# Side-chain changes in a minibinder against TnpV

The target was the TnpV protein from Actinomycetes.

Target sequence: MEGMTMNQFGADAEKHWKGIRAEEYALIEDPTRYFTELGERIAAEIERRTNEQERQQKAGQSEDFMANLAGLNNVAMTVRDDVMREMAFTEPGTTM

Starting binder sequence: MSSMTRTLKRRLELLIEALRKAGPEDQPEPIRLLRQVLPLLFSSADPDDYREFRRMIIDAVRAI

Here is the predicted structure of the unmutated complex.
């Protein structure tokens, strides 16, 4: 069933809020829906940034096939970490 | 299918091919890179794509 399952990004964000931001978590009326939707937004942003950064990396890549694959993995890991920090660990409505 | 899923699948295929062609002394690097891809697959693939990608990795590891 599409859209009914929380992805790992949403699950990680919910765990963070439950443990570290419990007061803010308690204010959420439907936490499962909130973090399911947040997880989808995070996944979409990760995809957007990863595609852009991988295009930029390919413009400057060497001829070493394995080094280029390692660079692509590094981009993916870095983007994931950046987006999670910005979107999962930032307070709702306090960064506007 | 998302472009990220397509990109990860292509990278998986390239790494599996590199592993298949590698002699024993060259296998550690493709294996290391494949291990990095696994967390990315869990984070971005839908359930059907995840099962396909996991099967590809299992088959590649069994072949070496």
């Amino acid at each position: 069933m599409e859209g009914m399952t929380m992805n790992q990004f949403g699950a990680d964000a919910e765990k963070h809020w439950k443990g570290i931001r419990a007061e803010e978590y308690a204010l959420i009326e439907d936490p499962t829906r909130y973090f399911t939707e947040l997880g989808e937004r995070i996944a979409a942003e990760i995809e957007r940034r990863t595609n852009e950064q991988e295009r930029q990396q390919k413009a400057g890549q060497s001829e070493d096939f394995m080094a280029n694959l390692a660079g692509l993995n590094n981009v993916a890991m870095t983007v994931r970490d950046d987006v999670m920090r910005e979107m999962a660990f930032t307070e709702p409505g306090t960064t506007m | 299918m998302s472009s990220m899923t397509r990109t990860l699948k292509r990278r998986l295929e390239l790494l599996i091919e590199a592993l298949r062609k590698a002699g024993p002394e060259d296998q550690p690097e493709p294996i290391r890179l494949l291990r990095q891809v696994l967390p990315l697959l869990f984070s971005s693939a839908d359930p059907d794509d995840y099962r396909e990608f996991r099967r590809m990795i299992i088959d590649a590891v069994r072949a070496i």

All structures and effects on binding described here were computed, not measured in a laboratory.

## Step 1: Val37→Glu

Val37, in the binder's second helix, had no assignable partners, because the starting design could not be placed reliably on the target. For Val37→Glu, the model predicted impaired binding, and the starting sequence remained the working design. The variant's placement was also uncertain, so contacts did not explain the result.

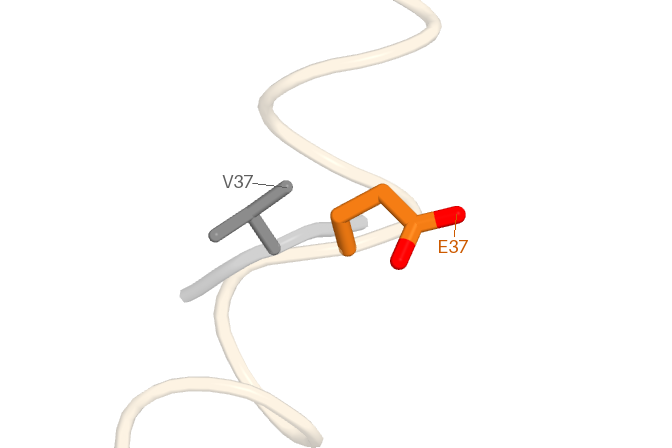
Val37→Glu, with the old binder laid onto the new pose, the old side chain gray and the new one orange; target residues, blue elsewhere, are too distant to be drawn. Here and below, any dashes link polar atoms that lie close in one sampled model; some don't hold up in repeat predictions, and the text doesn't count them.

## Step 2: Thr7→Lys

Thr7, in the binder's first helix, likewise had no defined partners. The Thr7→Lys change was predicted to help binding greatly and entered the working design. The complex now took a definite shape, with Lys7 hydrogen-bonded to target Asn51 and salt-bridged to Glu54. Lysine's reach and positive charge probably supplied an anchor that short, neutral threonine could not.

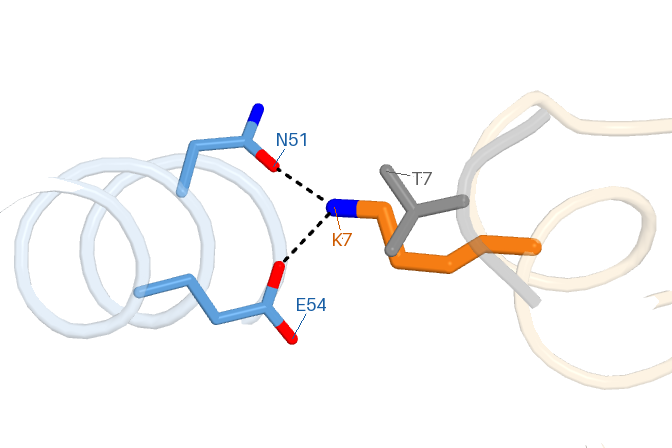
Thr7→Lys with target Asn51 and Glu54.

## Step 3: Leu33→Arg

Leu33, in the binder's second helix, lay against target Met66, Leu69 and Ala70 and made a backbone hydrogen bond to Asn73. Leu33→Arg was computed to be strongly affinity-reducing and was discarded. No reliable complex emerged, plausibly because this nonpolar patch could not accommodate a long, charged side chain.

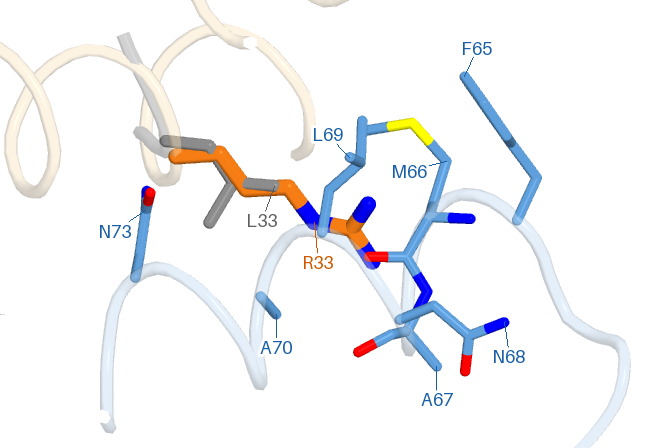
Leu33→Arg laid onto the earlier pose, near target Met66, Leu69, Ala70 and Asn73.

## Step 4: Arg11→Thr

Arg11, in the binder's first helix, formed a salt bridge with target Glu54, rested on Leu72, and hydrogen-bonded to Asn73 and the Leu72 backbone. With the working design as the baseline, Arg11→Thr sharply lowered predicted affinity and was dropped. The binder lost its defined position, presumably because threonine had neither the length nor the charge to link these partners.

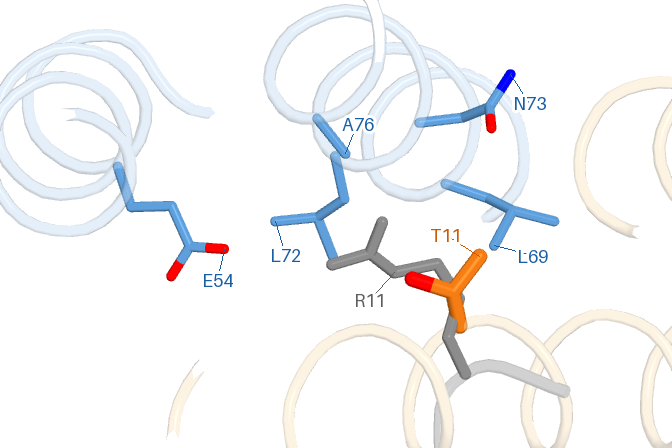
Arg11→Thr with target Glu54, Leu72 and Asn73.

## Step 5: Gln36→Leu

Gln36, in the binder's second helix, hydrogen-bonded to target Asn73 and nestled against both Asn73 and Met77. The model predicted severely impaired binding for Gln36→Leu, so glutamine stayed. The variant had no dependable placement. Leucine offered similar bulk without an amide, suggesting that the hydrogen bond mattered.

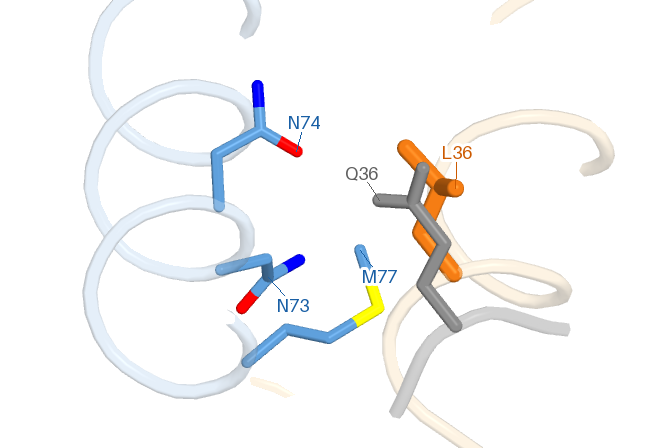
Gln36→Leu with target Asn73, Asn74 and Met77.

## Step 6: Arg11→Tyr

An aromatic ring replaced the binder arginine that linked target Glu54, Leu72 and Asn73. The Arg11→Tyr change was predicted to hurt binding badly and was not kept. The interface became indeterminate. Tyrosine's size and hydroxyl apparently could not substitute for a flexible, charged group donating several hydrogen bonds.

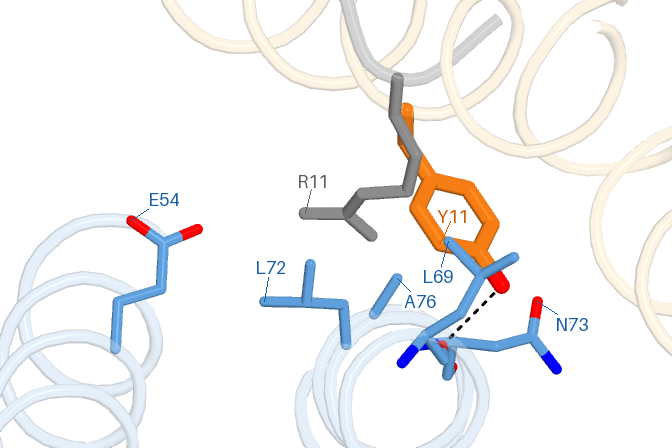
Arg11→Tyr with target Glu54, Leu72 and Asn73.

## Step 7: Ser3→Ala and Arg11→Tyr

In the binder's first helix, Ser3 hydrogen-bonded to target Glu47, while Arg11 engaged target Glu54, Leu72 and Asn73. The paired mutations were computed to be strongly affinity-reducing, and neither was retained. No new contacts could be trusted. Arg11→Tyr had done as much alone, leaving alanine's effect unknown.

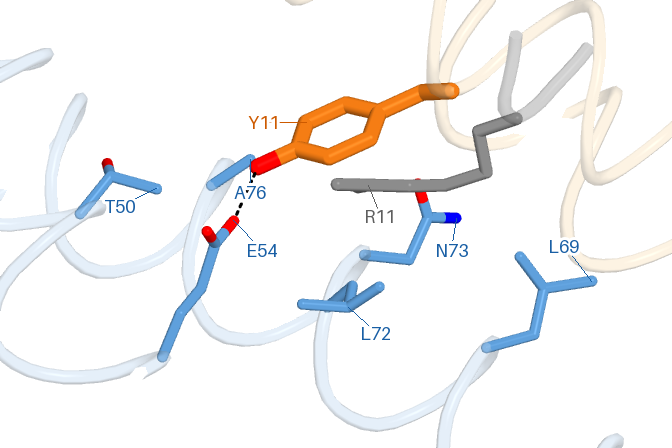
Arg11→Tyr with target Thr50, Glu54, Leu72 and Asn73.

## Step 8: Gln36→Asn

This mutation shortened the binder side chain that met target Asn73 and Met77, while preserving its amide. Relative to the working design, Gln36→Asn greatly lowered modelled affinity and was set aside. The binder no longer settled into a clear position. Together with the leucine result, this suggested a need for both the amide and glutamine's reach.

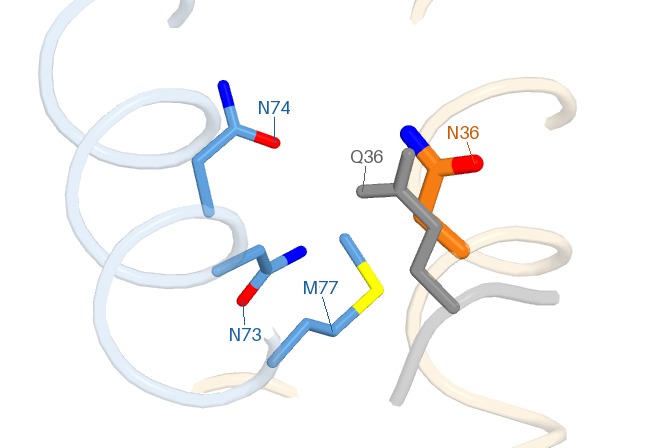
Gln36→Asn with target Asn73, Asn74 and Met77.

## Step 9: Leu33→Tyr and Ser44→Gln

Binder Leu33 covered target Met66, Leu69 and Ala70, whereas Ser44, farther along the binder's second helix, had no consistent partner. The model predicted greatly impaired binding for the pair, and both were dropped. The complex was poorly defined. Tyrosine may have crowded the leucine site, although the two effects were not separated.

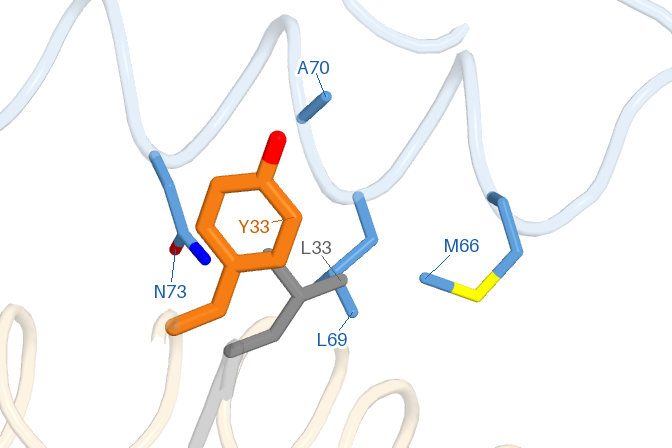
Leu33→Tyr with target Met66, Leu69, Ala70 and Asn73.

## Step 10: Arg11→Tyr and Phe42→Lys

Binder Arg11 held target Glu54, Leu72 and Asn73, and Phe42, in the binder's second helix, leaned on target Gln8. The double change was predicted to hurt binding severely and was discarded. No credible arrangement remained. Tyrosine at position 11 could account for this by itself, so little was learned about Lys42.

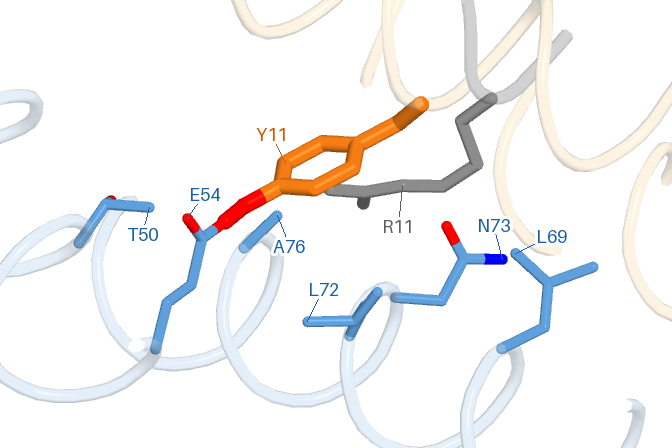
Arg11→Tyr with target Thr50, Glu54, Leu72 and Asn73.

## Step 11: Arg11→Ser

A small polar residue replaced the binder's link to target Glu54, Leu72 and Asn73. Arg11→Ser was computed to be strongly affinity-reducing, and arginine stayed. The variant could not be positioned reliably. Serine, threonine and tyrosine all offered a hydroxyl, but none appeared to replace arginine's combination of charge and reach.

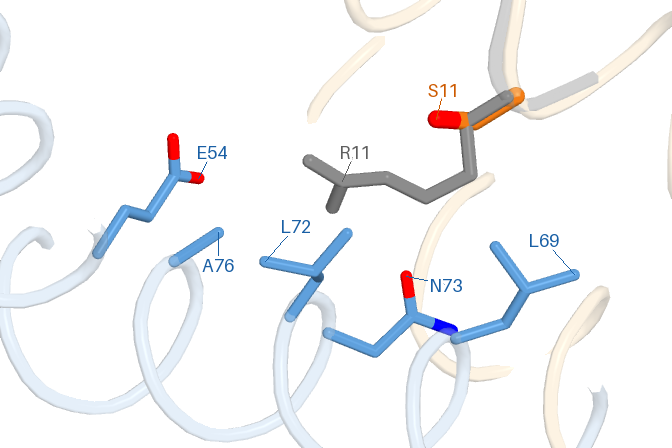
Arg11→Ser laid onto the earlier pose, near target Glu54, Leu72 and Asn73.

## Step 12: Pro30→Val and Gln36→Trp

In the binder's second helix, Pro30 touched target Met66, and Gln36 engaged target Asn73 and Met77. Against the working design, the two mutations lowered predicted affinity steeply and were not adopted. The binding geometry became uncertain. Losing glutamine was a plausible cause, given its other replacements, but valine might also have contributed.

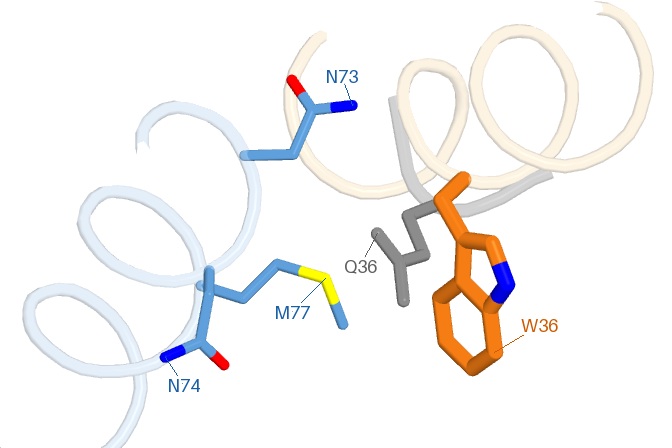
Gln36→Trp with target Asn73, Asn74 and Met77.

## Step 13: Leu14→Ile

Leu14, in the binder's first helix, sat against target Phe65 and Leu69. For Leu14→Ile, the model predicted greatly impaired binding, so leucine was retained.

Ile14 reached only Phe65. Binder Arg11 lost its hydrogen bond to the target Leu72 backbone, and binder Leu33 and Phe42 parted from target Leu69 and Gln8, respectively. Meanwhile, binder Arg11 gained contact with target Leu69, and binder Leu15 with target Met66. Branching nearer the backbone may have disturbed the overall fit, though no single contact clearly explained so large an effect.

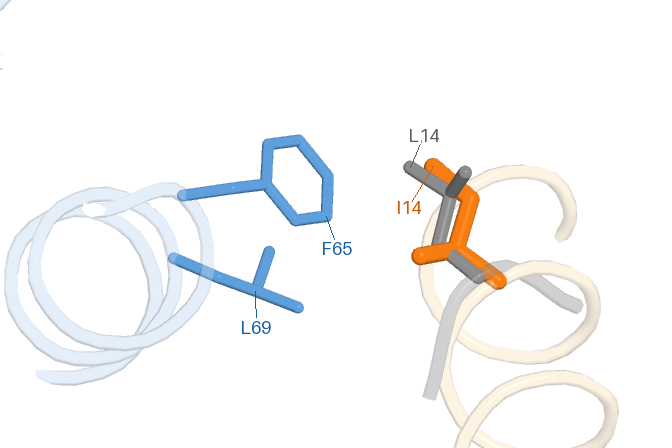
Leu14→Ile with target Phe65 and Leu69.

## Step 14: Pro39→Asp and Ser44→His

In the binder's second helix, Pro39 only grazed target Arg80, and Ser44 lacked a regular partner. The combined change was predicted to help binding, and both mutations joined the working design.

Asp39 formed a salt bridge with target Arg80, and His44 rested against target Phe9. Binder Ser43 gained a hydrogen bond to Arg80, and binder Leu15 met target Met66. The binder gave up its Ser3 bond to Glu47, its Arg11 bond to the Leu72 backbone and its Leu14 contact with Leu69. Charge pairing, ring packing or removal of a helical proline could each have helped, but neither mutation was tested alone.

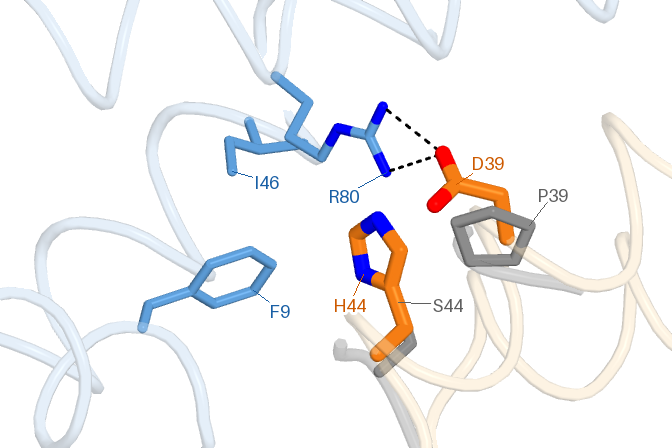
Pro39→Asp and Ser44→His with target Phe9, Ile46 and Arg80.

## Step 15: Ser3→Lys

Binder Ser3 now merely brushed target Glu47. Ser3→Lys was computed to be roughly affinity-neutral and was not carried forward. Lysine made similarly marginal contact and no salt bridge, perhaps because a side chain so near the terminus remained mobile.

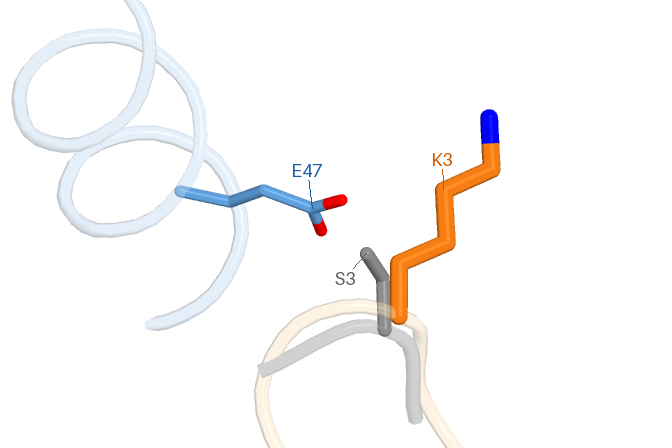
Ser3→Lys with target Glu47.

## Step 16: Lys7→Gln and Leu40→Phe

Binder Lys7 engaged target Asn51 and Glu54, while Leu40, in the binder's second helix, fitted against target Ala76, Met77 and Arg80. With the working design as the baseline, the pair sharply lowered expected affinity and was dropped. No well-defined complex remained. Loss of the salt bridge, crowding by the phenyl ring, or both could have been responsible.

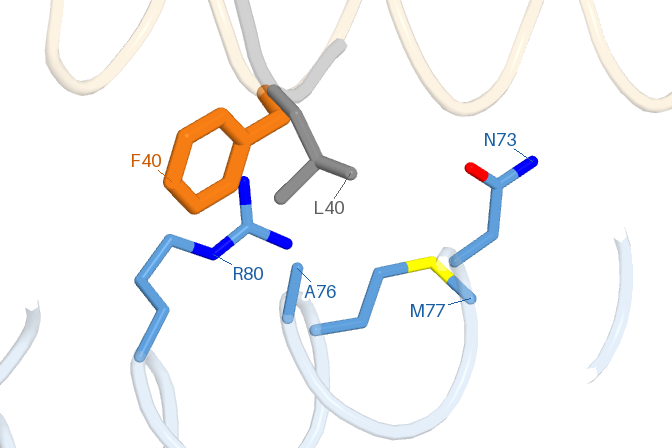
Leu40→Phe laid onto the earlier pose, near target Asn73, Ala76, Met77 and Arg80.

## Step 17: Ser43→Val

Ser43, in the binder's second helix, touched target Phe9 and hydrogen-bonded to Arg80. For Ser43→Val, the model predicted improved binding, and the mutation was kept.

Val43 lay against target Gln8 and Phe9. Binder Phe42 regained Gln8, and binder Leu33 exchanged target Met66 for Leu69. Added nonpolar surface beside the aromatic ring probably outweighed the lost hydrogen bond.

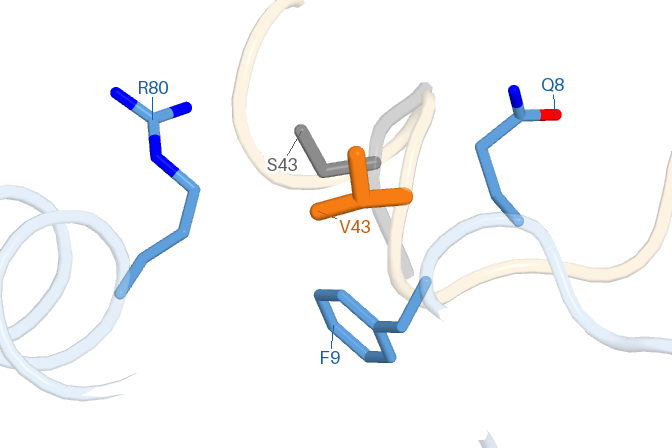
Ser43→Val with target Gln8, Phe9 and Arg80.

## The resulting design and the target's preferences

The best design of the series carried Thr7→Lys, Pro39→Asp, Ser43→Val and Ser44→His. It had a confidently modelled interface and far better predicted binding than the start.

Final binder sequence: MSSMTRKLKRRLELLIEALRKAGPEDQPEPIRLLRQVLDLLFVHADPDDYREFRRMIIDAVRAI

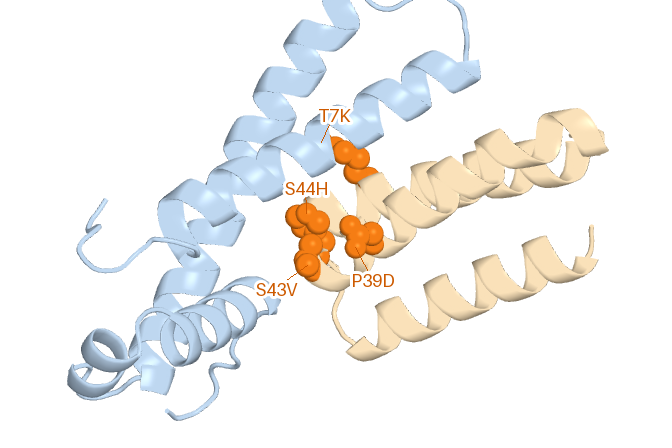
The final complex, with the target pale blue, the binder pale orange and side chains that differ from the start as orange spheres.

The predictions favored a polar center built from long side chains: positively charged Lys7 and Arg11 on the binder facing target Glu54, with binder Arg11 and Gln36 hydrogen-bonding to target Asn73.

Around it, they favored closely fitted nonpolar residues. Binder Leu14, Leu15, Pro30 and Leu33 covered the target patch of Phe65, Met66, Leu69 and Ala70. Binder Leu40 met target Ala76, Met77 and Arg80, while binder Met4, never varied, lay on target Glu47 and Thr50. Near target Gln8 and Phe9, the preferred binder surface combined Phe42, Val43 and His44. An acid at binder position 39 was less firmly supported, since it arrived together with His44 and its salt bridge was not among the final model's main contacts.

The predictions disfavored neutral hydroxyl residues at binder position 11, a shorter or nonpolar side chain at 36, arginine at 33, isoleucine at 14 and, in the starting sequence, glutamate at 37. Aromatic replacements at 33, 36 and 40 also fared poorly, although each was tried only alongside another mutation.